Scientist: The surface this binder covers combines a short helical stretch with neighbouring loops, mixing hydrophobic and charged side chains. It belongs to a HIT domain-containing protein from Actinomycetota.

The target sequence: MRRSAPMTSSSSIDPGAATGTTIRRGSSMPRWGNSSRFGGQRFPRRGSSLPEDCLFCRLVEEGDHVAKADGFVAVRDINPRADTHLLVLPERHVPSFREVDEFPPEEAKRMLDFVAETARKAGLEDYRVVVNVGEGGGQTIFHLHWHVLGGRVQGLPN

The starting minibinder, 74 residues long: QLSLKQSARYFMQMAGMYNPKEELSPEEMIRRIMERMGMFDRGISFEEAREDFERMNLRDLEEMYRFWRREAAQ

The predicted pose of the binder on its target:
């Protein structure tokens, strides 16, 4: 018999429905994503962080979205470091804040507005917004995401 | 439904232990997950864990991760 109650924990969270999964396999190199592009190719054409390998791309498609609007989603961080800990991320796969200059100005503004709106809709008056950049900055998943932390903050997010 | 490789990879990503520069088989990933989360110490065999990873959708995988994260913190 399994020893513990493996994945049948009673505190399950309802996810959203799956949306459009792209091709998989084999020969390789999907072009990214459903985002339109501004200017040159900052994202790899064949990309080592391909969407099929990226948990956050999968959360965009199938995750439990706390909010979703106009190219962005918010989800709960599965490793919360505060009473409220949300992640805001673009639907399209952008690896990190280093690539933020590849957003058209209007999309960049929408991203900032969505972060603020997400905090407001979560009922946060005071909160922290954090972006980790690169391994040395604590980034562990290379899909750009904004941490929004409110209530009792226990430590820096990873 | 996720493939075995996707399930193991996404679990590692949730746990902050995924390194895309390493090319690991799903079995190697599962063994590392079991070591990090203390599954062997709780008497879970590799075969039992593999069966669990073979049957995941994203929601179930998130639930499994939360369970083992809590177990590992104890």
């Amino acid at each position: 018999m399994r020893r513990s109650a493996p994945m049948t924990s009673s505190s399950s969270i309802d996810p959203g429905a799956a949306t459009g999964t792209t091709i998989r396999r084999g020969s390789s190199m999907p072009r990214w994503g459903n985002s339109s592009r501004f200017g040159g190719q900052r994202f790899p054409r064949r990309g080592s962080s391909l969407p099929e390998d990226c948990l956050f791309c999968r959360l965009v498609e199938e995750g439990d979205h706390v909010a979703k609007a106009d190219g962005f989603v918010a989800v709960r961080d599965i490793n919360p470091r505060a009473d409220t800990h949300l992640l805001v991320l673009p639907e399209r796969h952008v690896p990190s804040f280093r690539e933020v200059d590849e957003f058209p100005p209007e999309e960049a503004k929408r991203m900032l507005d969505f972060v603020a709106e997400t905090a407001r809709k979560a009922g946060l008056e005071d909160y922290r917004v954090v972006v980790n950049v690169g391994e040395g900055g604590g980034q562990t998943i290379f899909h750009l995401h904004w941490h929004v932390l409110g209530g009792r903050v226990q430590g820096l997010p990873n | 439904q996720l493939s075995l490789k996707q399930s193991a990879r996404y679990f590692m990503q949730m746990a902050g232990m995924y390194n895309p520069k390493e090319e690991l088989s799903p079995e190697e990933m599962i063994r590392r997950i079991m070591e990090r989360m203390g599954m062997f110490d709780r008497g879970i065999s590799f075969e039992e864990a593999r069966e669990d990873f073979e049957r995941m959708n994203l929601r179930d995988l998130e639930e499994m991760y939360r369970f083992w994260r809590r177990e590992a913190a104890q």

How do they meet?

Colleague: All structures and binding effects here come from computation, not measurement. Binder helix 1 sets Arg9, Tyr10, Gln13 and Met14 around the target's Asp53 and Leu55, while helix 4 covers its Ile78 and Asn79. Each round modifies the parent sequence, the best design so far.

Scientist: How would you categorise E63L: affinity-enhancing, reducing or neutral?

Colleague: Enhancing, by prediction, so it enters the parent sequence. Binder Glu63, in helix 4, hydrogen-bonds to the backbone of target Ser12. Leucine finds no lasting partner and the pose shifts, so the contacts don't explain the gain.

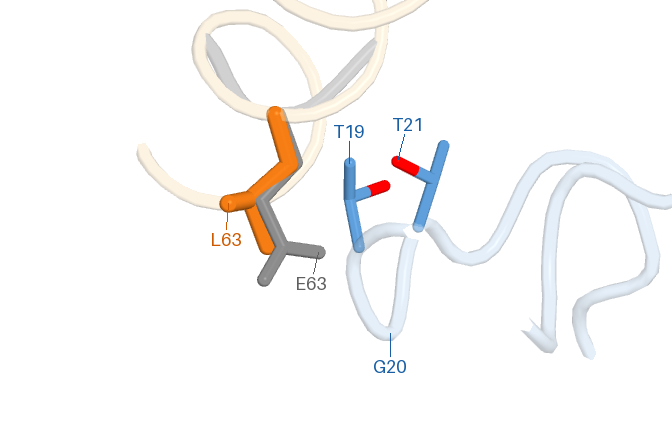
E63L near target Thr19, Gly20 and Thr21, with the old side chain gray, the new one orange and target residues blue. Throughout, dashed lines are the polar contacts of just the one model drawn; the description keeps to bonds found in a majority of the models.

Scientist: Would D52W with W68M hurt binding?

Colleague: Yes, they're predicted to hurt badly. Binder Asp52, in helix 3, only grazes target Arg25, and Trp68, in helix 4, has no regular partner. The variant cannot be placed reliably, perhaps because adding and removing bulky rings disturbs the binder's fold.

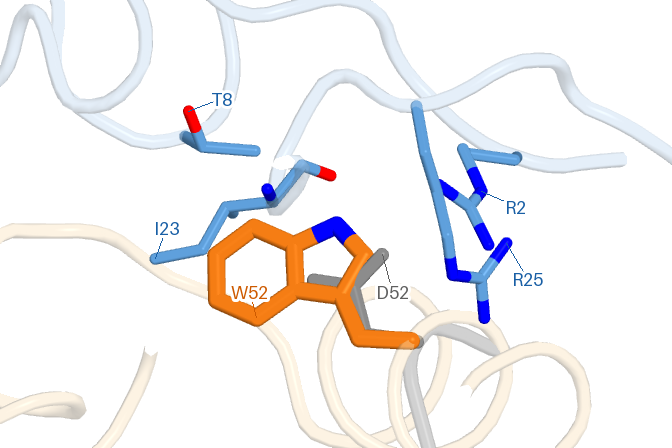
D52W overlaid on the parent pose, near target Arg2, Thr8, Ile23 and Arg25.

Scientist: Say we introduce Q1N and Y10L. Gain, loss or no real change?

Colleague: A large predicted loss, with no dependable pose. Binder Gln1 is off the interface, but Tyr10 lies against target Asp53, Cys54, Leu55 and Arg58 and hydrogen-bonds to the Glu52 backbone. Leucine lacks both ring and hydroxyl, making Y10L the likelier cause.

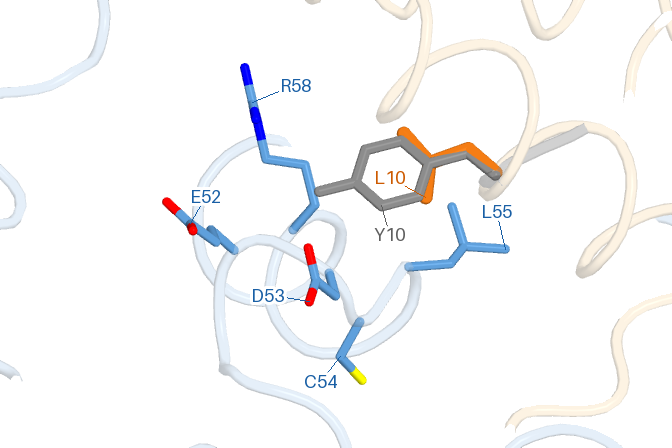
Y10L overlaid on the parent pose, beside target Glu52 through Leu55 and Arg58.

Scientist: Which category fits Q13H?

Colleague: Strongly affinity-reducing, as modelled. Binder Gln13 hydrogen-bonds to the backbone of target Asp53 and Leu55 and rests against Leu55 and Ile141. With histidine, placement becomes uncertain. Its rigid ring probably cannot reproduce the flexible amide's bonding geometry.

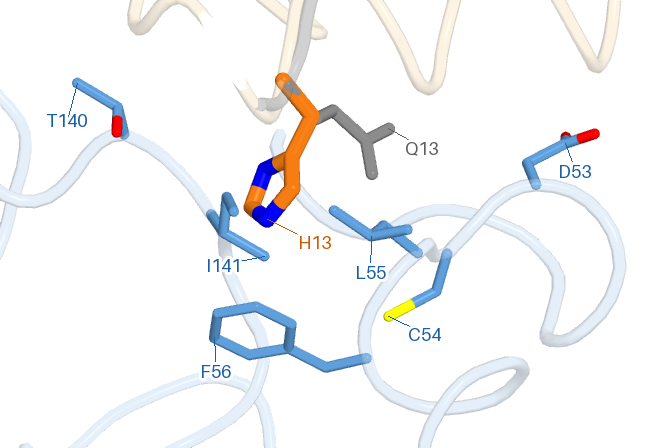
Q13H overlaid on the parent pose, near target Asp53, Leu55 and Ile141.

Scientist: Would S3D plus R55W weaken the binder's hold?

Colleague: Yes, sharply in the prediction, leaving no clear pose. Neither binder Ser3, in the opening loop, nor Arg55, in helix 3, steadily touches the target, so any explanation is probably indirect.

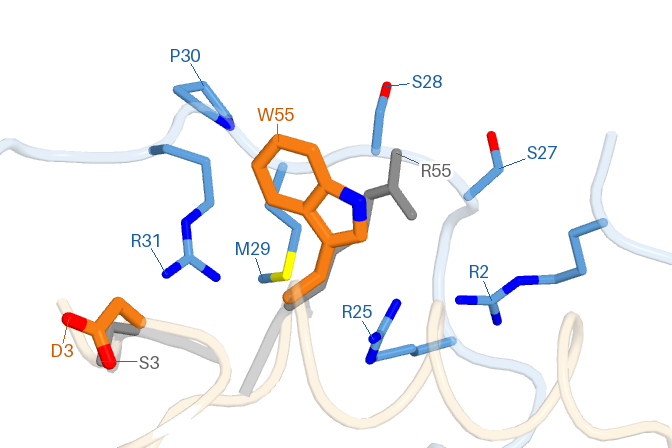
S3D and R55W overlaid on the parent pose, with target Arg2, Arg25 and Ser27 through Arg31.

Scientist: Suppose we make E62Y. Gain, loss or neither?

Colleague: A large computed loss. Binder Glu62, in helix 4, leans on target Ile78. Tyrosine also reaches Met7 and Leu59, but in a different pose. The ring may be too bulky for the earlier arrangement, and extra contacts need not mean a better fit.

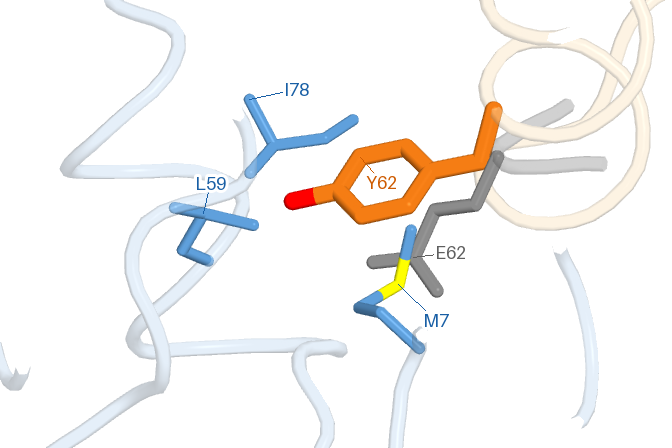
E62Y with target Met7, Leu59 and Ile78.

Scientist: How would you classify K21D with R69Q?

Colleague: Predicted to reduce affinity greatly, without a reliable pose. In the parent sequence, loop residue Lys21 forms a salt bridge with target Glu135, and Arg69, in helix 4, hydrogen-bonds to the target's Ile78 backbone. Charge reversal at one or shorter reach at the other could be responsible.

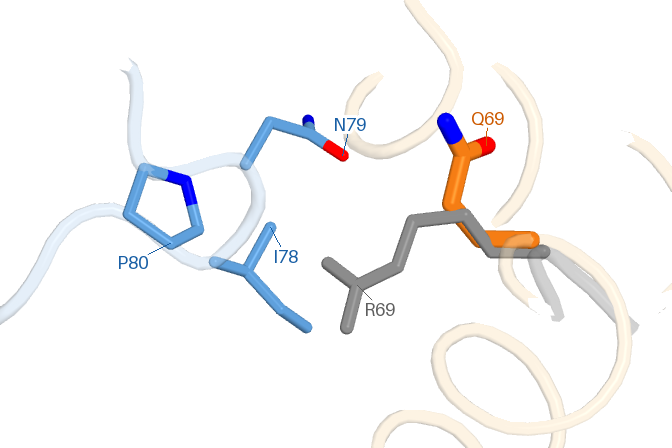
R69Q overlaid on the parent pose, beside target Ile78, Asn79 and Pro80.

Scientist: Would D52N and E62Q hurt?

Colleague: No, they're expected to help, and both join the parent sequence. The pose changes: binder Asn52 loses aspartate's glancing contact with target Arg25, while Gln62 stays against Ile78. A neutral amide may suit that hydrophobic neighbour better than a carboxylate, though neither substitution can be credited alone.

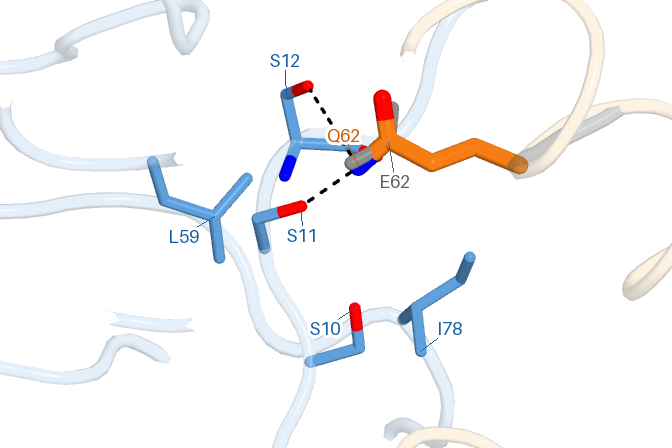
E62Q near target Ser10 through Ser12, Leu59 and Ile78.

Scientist: Say we build in Q13N and Q62M. What happens to binding?

Colleague: A steep predicted loss, with placement unresolved. Asparagine is one carbon shorter than binder Gln13, possibly too short to reach the target backbone at Asp53 and Leu55. Methionine replacing Gln62 beside target Ile78 may also contribute.

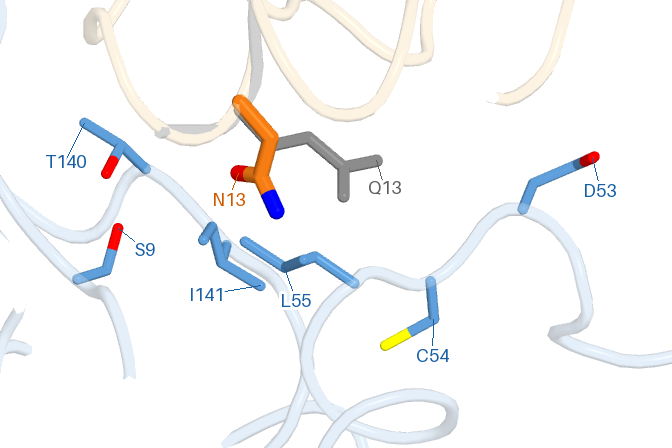
Q13N overlaid on the parent pose, near target Asp53, Leu55 and Ile141.

Scientist: Categorise M56T with R66F.

Colleague: Strongly affinity-reducing, by computation. Binder loop position 56 has no steady partner either way. In helix 4, Phe66 meets target Ile78 as Arg66 does, yet the binder sits differently. These contacts leave the loss unexplained.

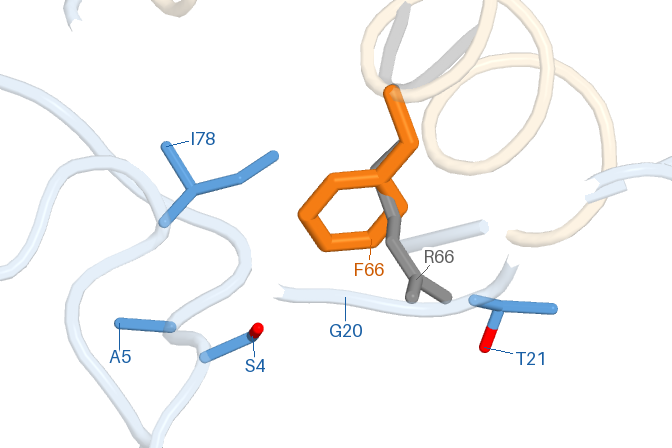
R66F with target Ser4, Ala5, Gly20, Thr21 and Ile78.

Scientist: Would Q62Y with Y65Q impair binding?

Colleague: Yes, severely, according to the prediction, and no convincing pose emerges. Binder Tyr65, in helix 4, covers target Ile78 and Asn79 and hydrogen-bonds to the latter. Losing its ring plausibly matters, but tyrosine at 62, beside Ile78, is already unfavourable alone in an earlier round.

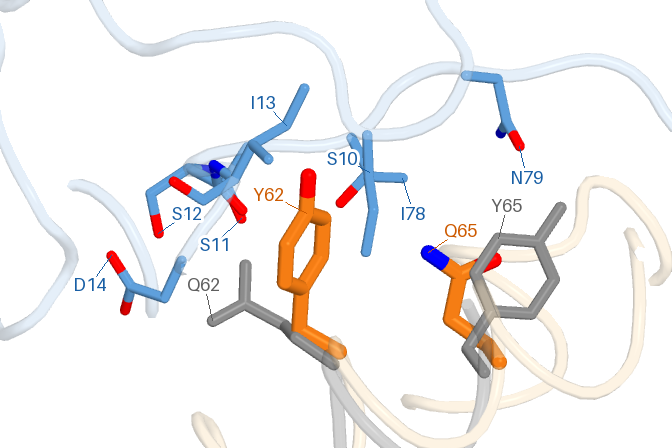
Q62Y and Y65Q overlaid on the parent pose, near target Ser10 through Asp14, Ile78 and Asn79.

Scientist: Imagine Q13H together with N57F. Gain, loss or no change?

Colleague: A large modelled loss, with an uncertain pose. Binder Asn57 sits in a loop with no regular target contact. Histidine presumably disrupts Gln13's bonds to the target backbone again, and phenylalanine offers no rescue.

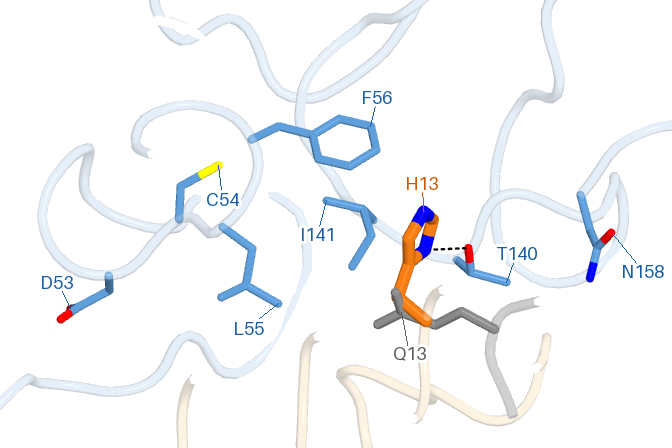
Q13H among target Asp53, Leu55, Ile141 and Asn158.

Scientist: Is R55G enhancing, reducing or neutral?

Colleague: It greatly reduces predicted affinity and leaves no trustworthy pose. Binder Arg55 has no steady target contact to lose. Since tryptophan also fares poorly here, albeit in a pair, arginine may support the binder's own structure.

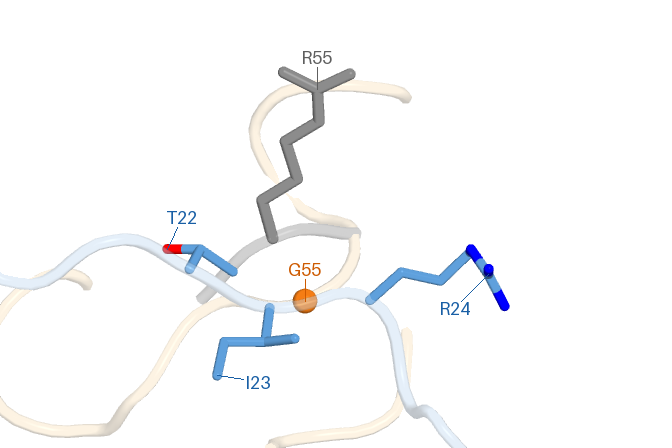
R55G overlaid on the parent pose, near target Thr22, Ile23 and Arg24.

Scientist: Would Y10L plus R55E hurt how it sticks?

Colleague: Yes, a major drop is predicted, with no settled placement. Both are suspects: leucine removes the binder ring lying on target Leu55 and Arg58, and glutamate reverses the charge at a binder position already sensitive to replacement.

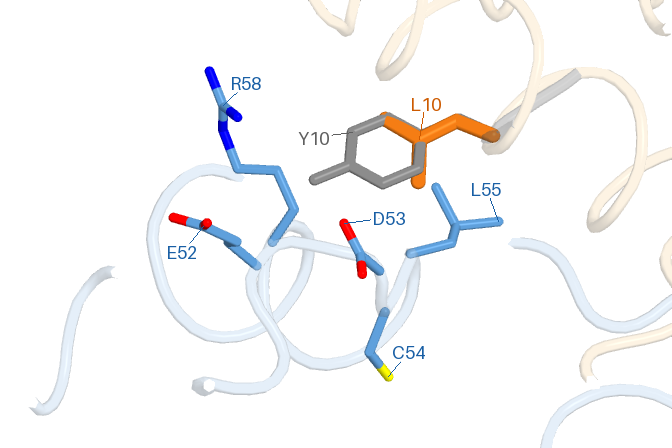
Y10L overlaid on the parent pose, with target Glu52 through Leu55 and Arg58.

Scientist: Say we put in Y10D and D60E. Which way does binding go?

Colleague: Far down, as computed. In a changed pose, binder Asp10 touches target Leu55 and forms a salt bridge with Arg58, but loses the Glu52 backbone bond and the Asp53 and Cys54 contacts. Binder Glu60, in helix 4, newly brushes target Gly33. A charge pair seems a poor replacement for tyrosine's broad coverage.

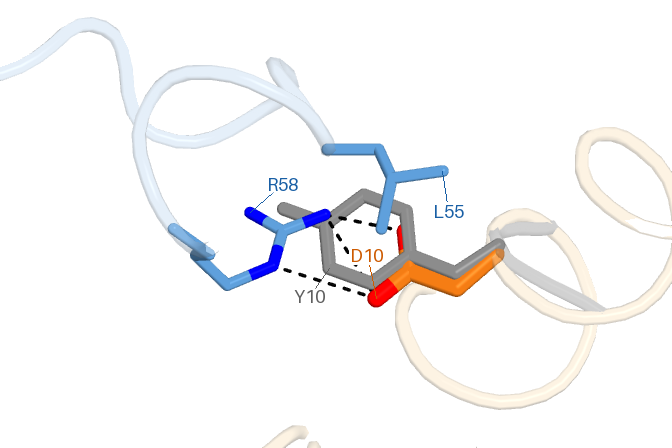
Y10D with target Leu55 and Arg58.

Scientist: What category do E35A and L63E fall into?

Colleague: Affinity-enhancing in the prediction, and both carry forward. Binder position 35, in helix 2, stays off the interface. Restored Glu63 skims target Met7, whereas Leu63 skims Asp14. As the pose shifts, binder Arg66 gains target Met7 and Tyr10 loses target Asp53. Alanine might stabilise its helix, but the two effects can't be separated.

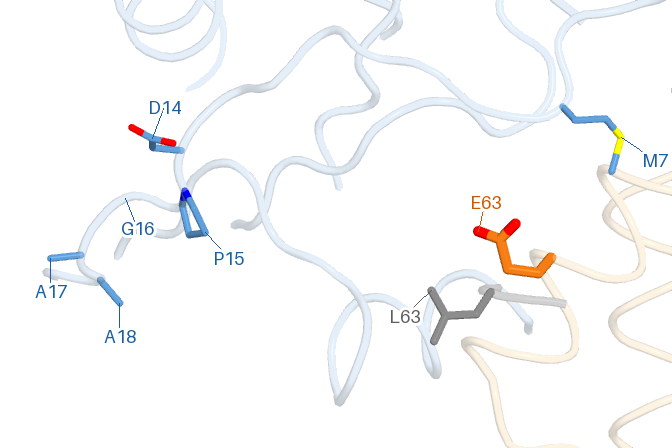
L63E near target Met7 and Asp14 through Ala18.

Scientist: Would F67D harm binding?

Colleague: Yes, it's expected to do considerable harm. Neither residue at this helix 4 position holds a target contact, yet the pose changes. Perhaps a charge in place of the hydrophobic ring unsettles the binder's own packing.

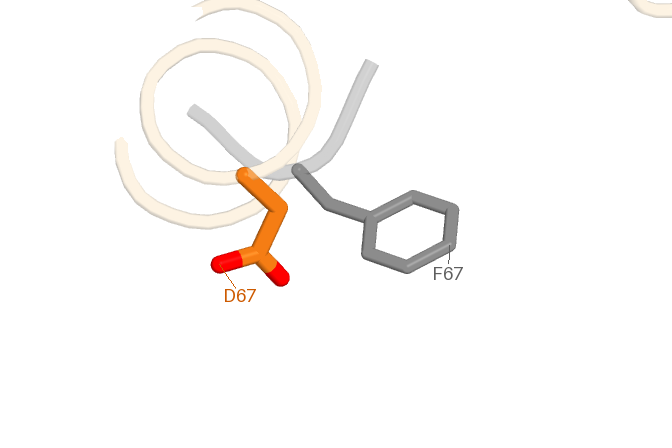
F67D, with no target residue near enough to draw.

Scientist: Which design comes out best?

Colleague: The one carrying E35A, D52N and E62Q, with position 63 back to glutamate. Its predicted binding is far better than the starting design's, and its interface is modelled with confidence.

Its sequence: QLSLKQSARYFMQMAGMYNPKEELSPEEMIRRIMARMGMFDRGISFEEARENFERMNLRDLQEMYRFWRREAAQ

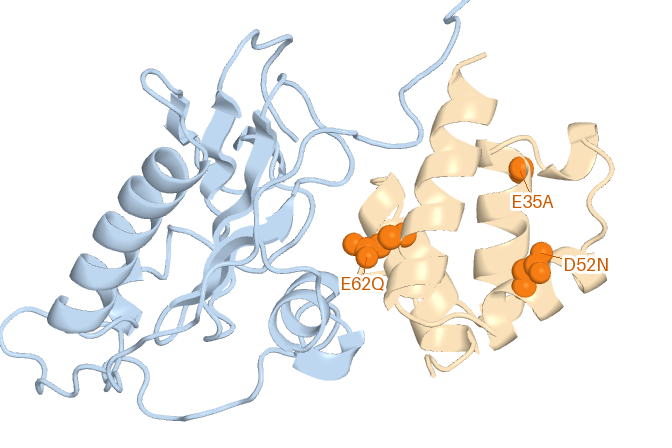
The final complex, target pale blue and binder pale orange, with the E35A, D52N and E62Q side chains as orange spheres.

Scientist: So what does this target want from a binder?

Colleague: The predictions favour two anchoring helices. On helix 1, keep glutamine at 13 to bond to the target's Asp53 and Leu55 backbone, and tyrosine at 10 to cover its Leu55 and Arg58, although Tyr10 is only ever replaced in paired substitutions. Binder Arg9 pairs with target Asp53, and Met14 meets target Ile78 and Asn79; neither is varied.

On helix 4, binder Leu58 lies against target Arg58 and Glu62, while Gln62, Tyr65, Arg66 and Arg69 gather around target Ile78 and Asn79. That patch appears to prefer a slender, possibly neutral side chain at 62, a hydrogen-bonding ring at 65, and long arginines at 66 and 69.

The predictions argue against reshaping Gln13 or adding a ring at 62, and perhaps at 66. They also favour retaining binder Arg55 and Phe67, since a residue without steady target contacts is not necessarily free to change.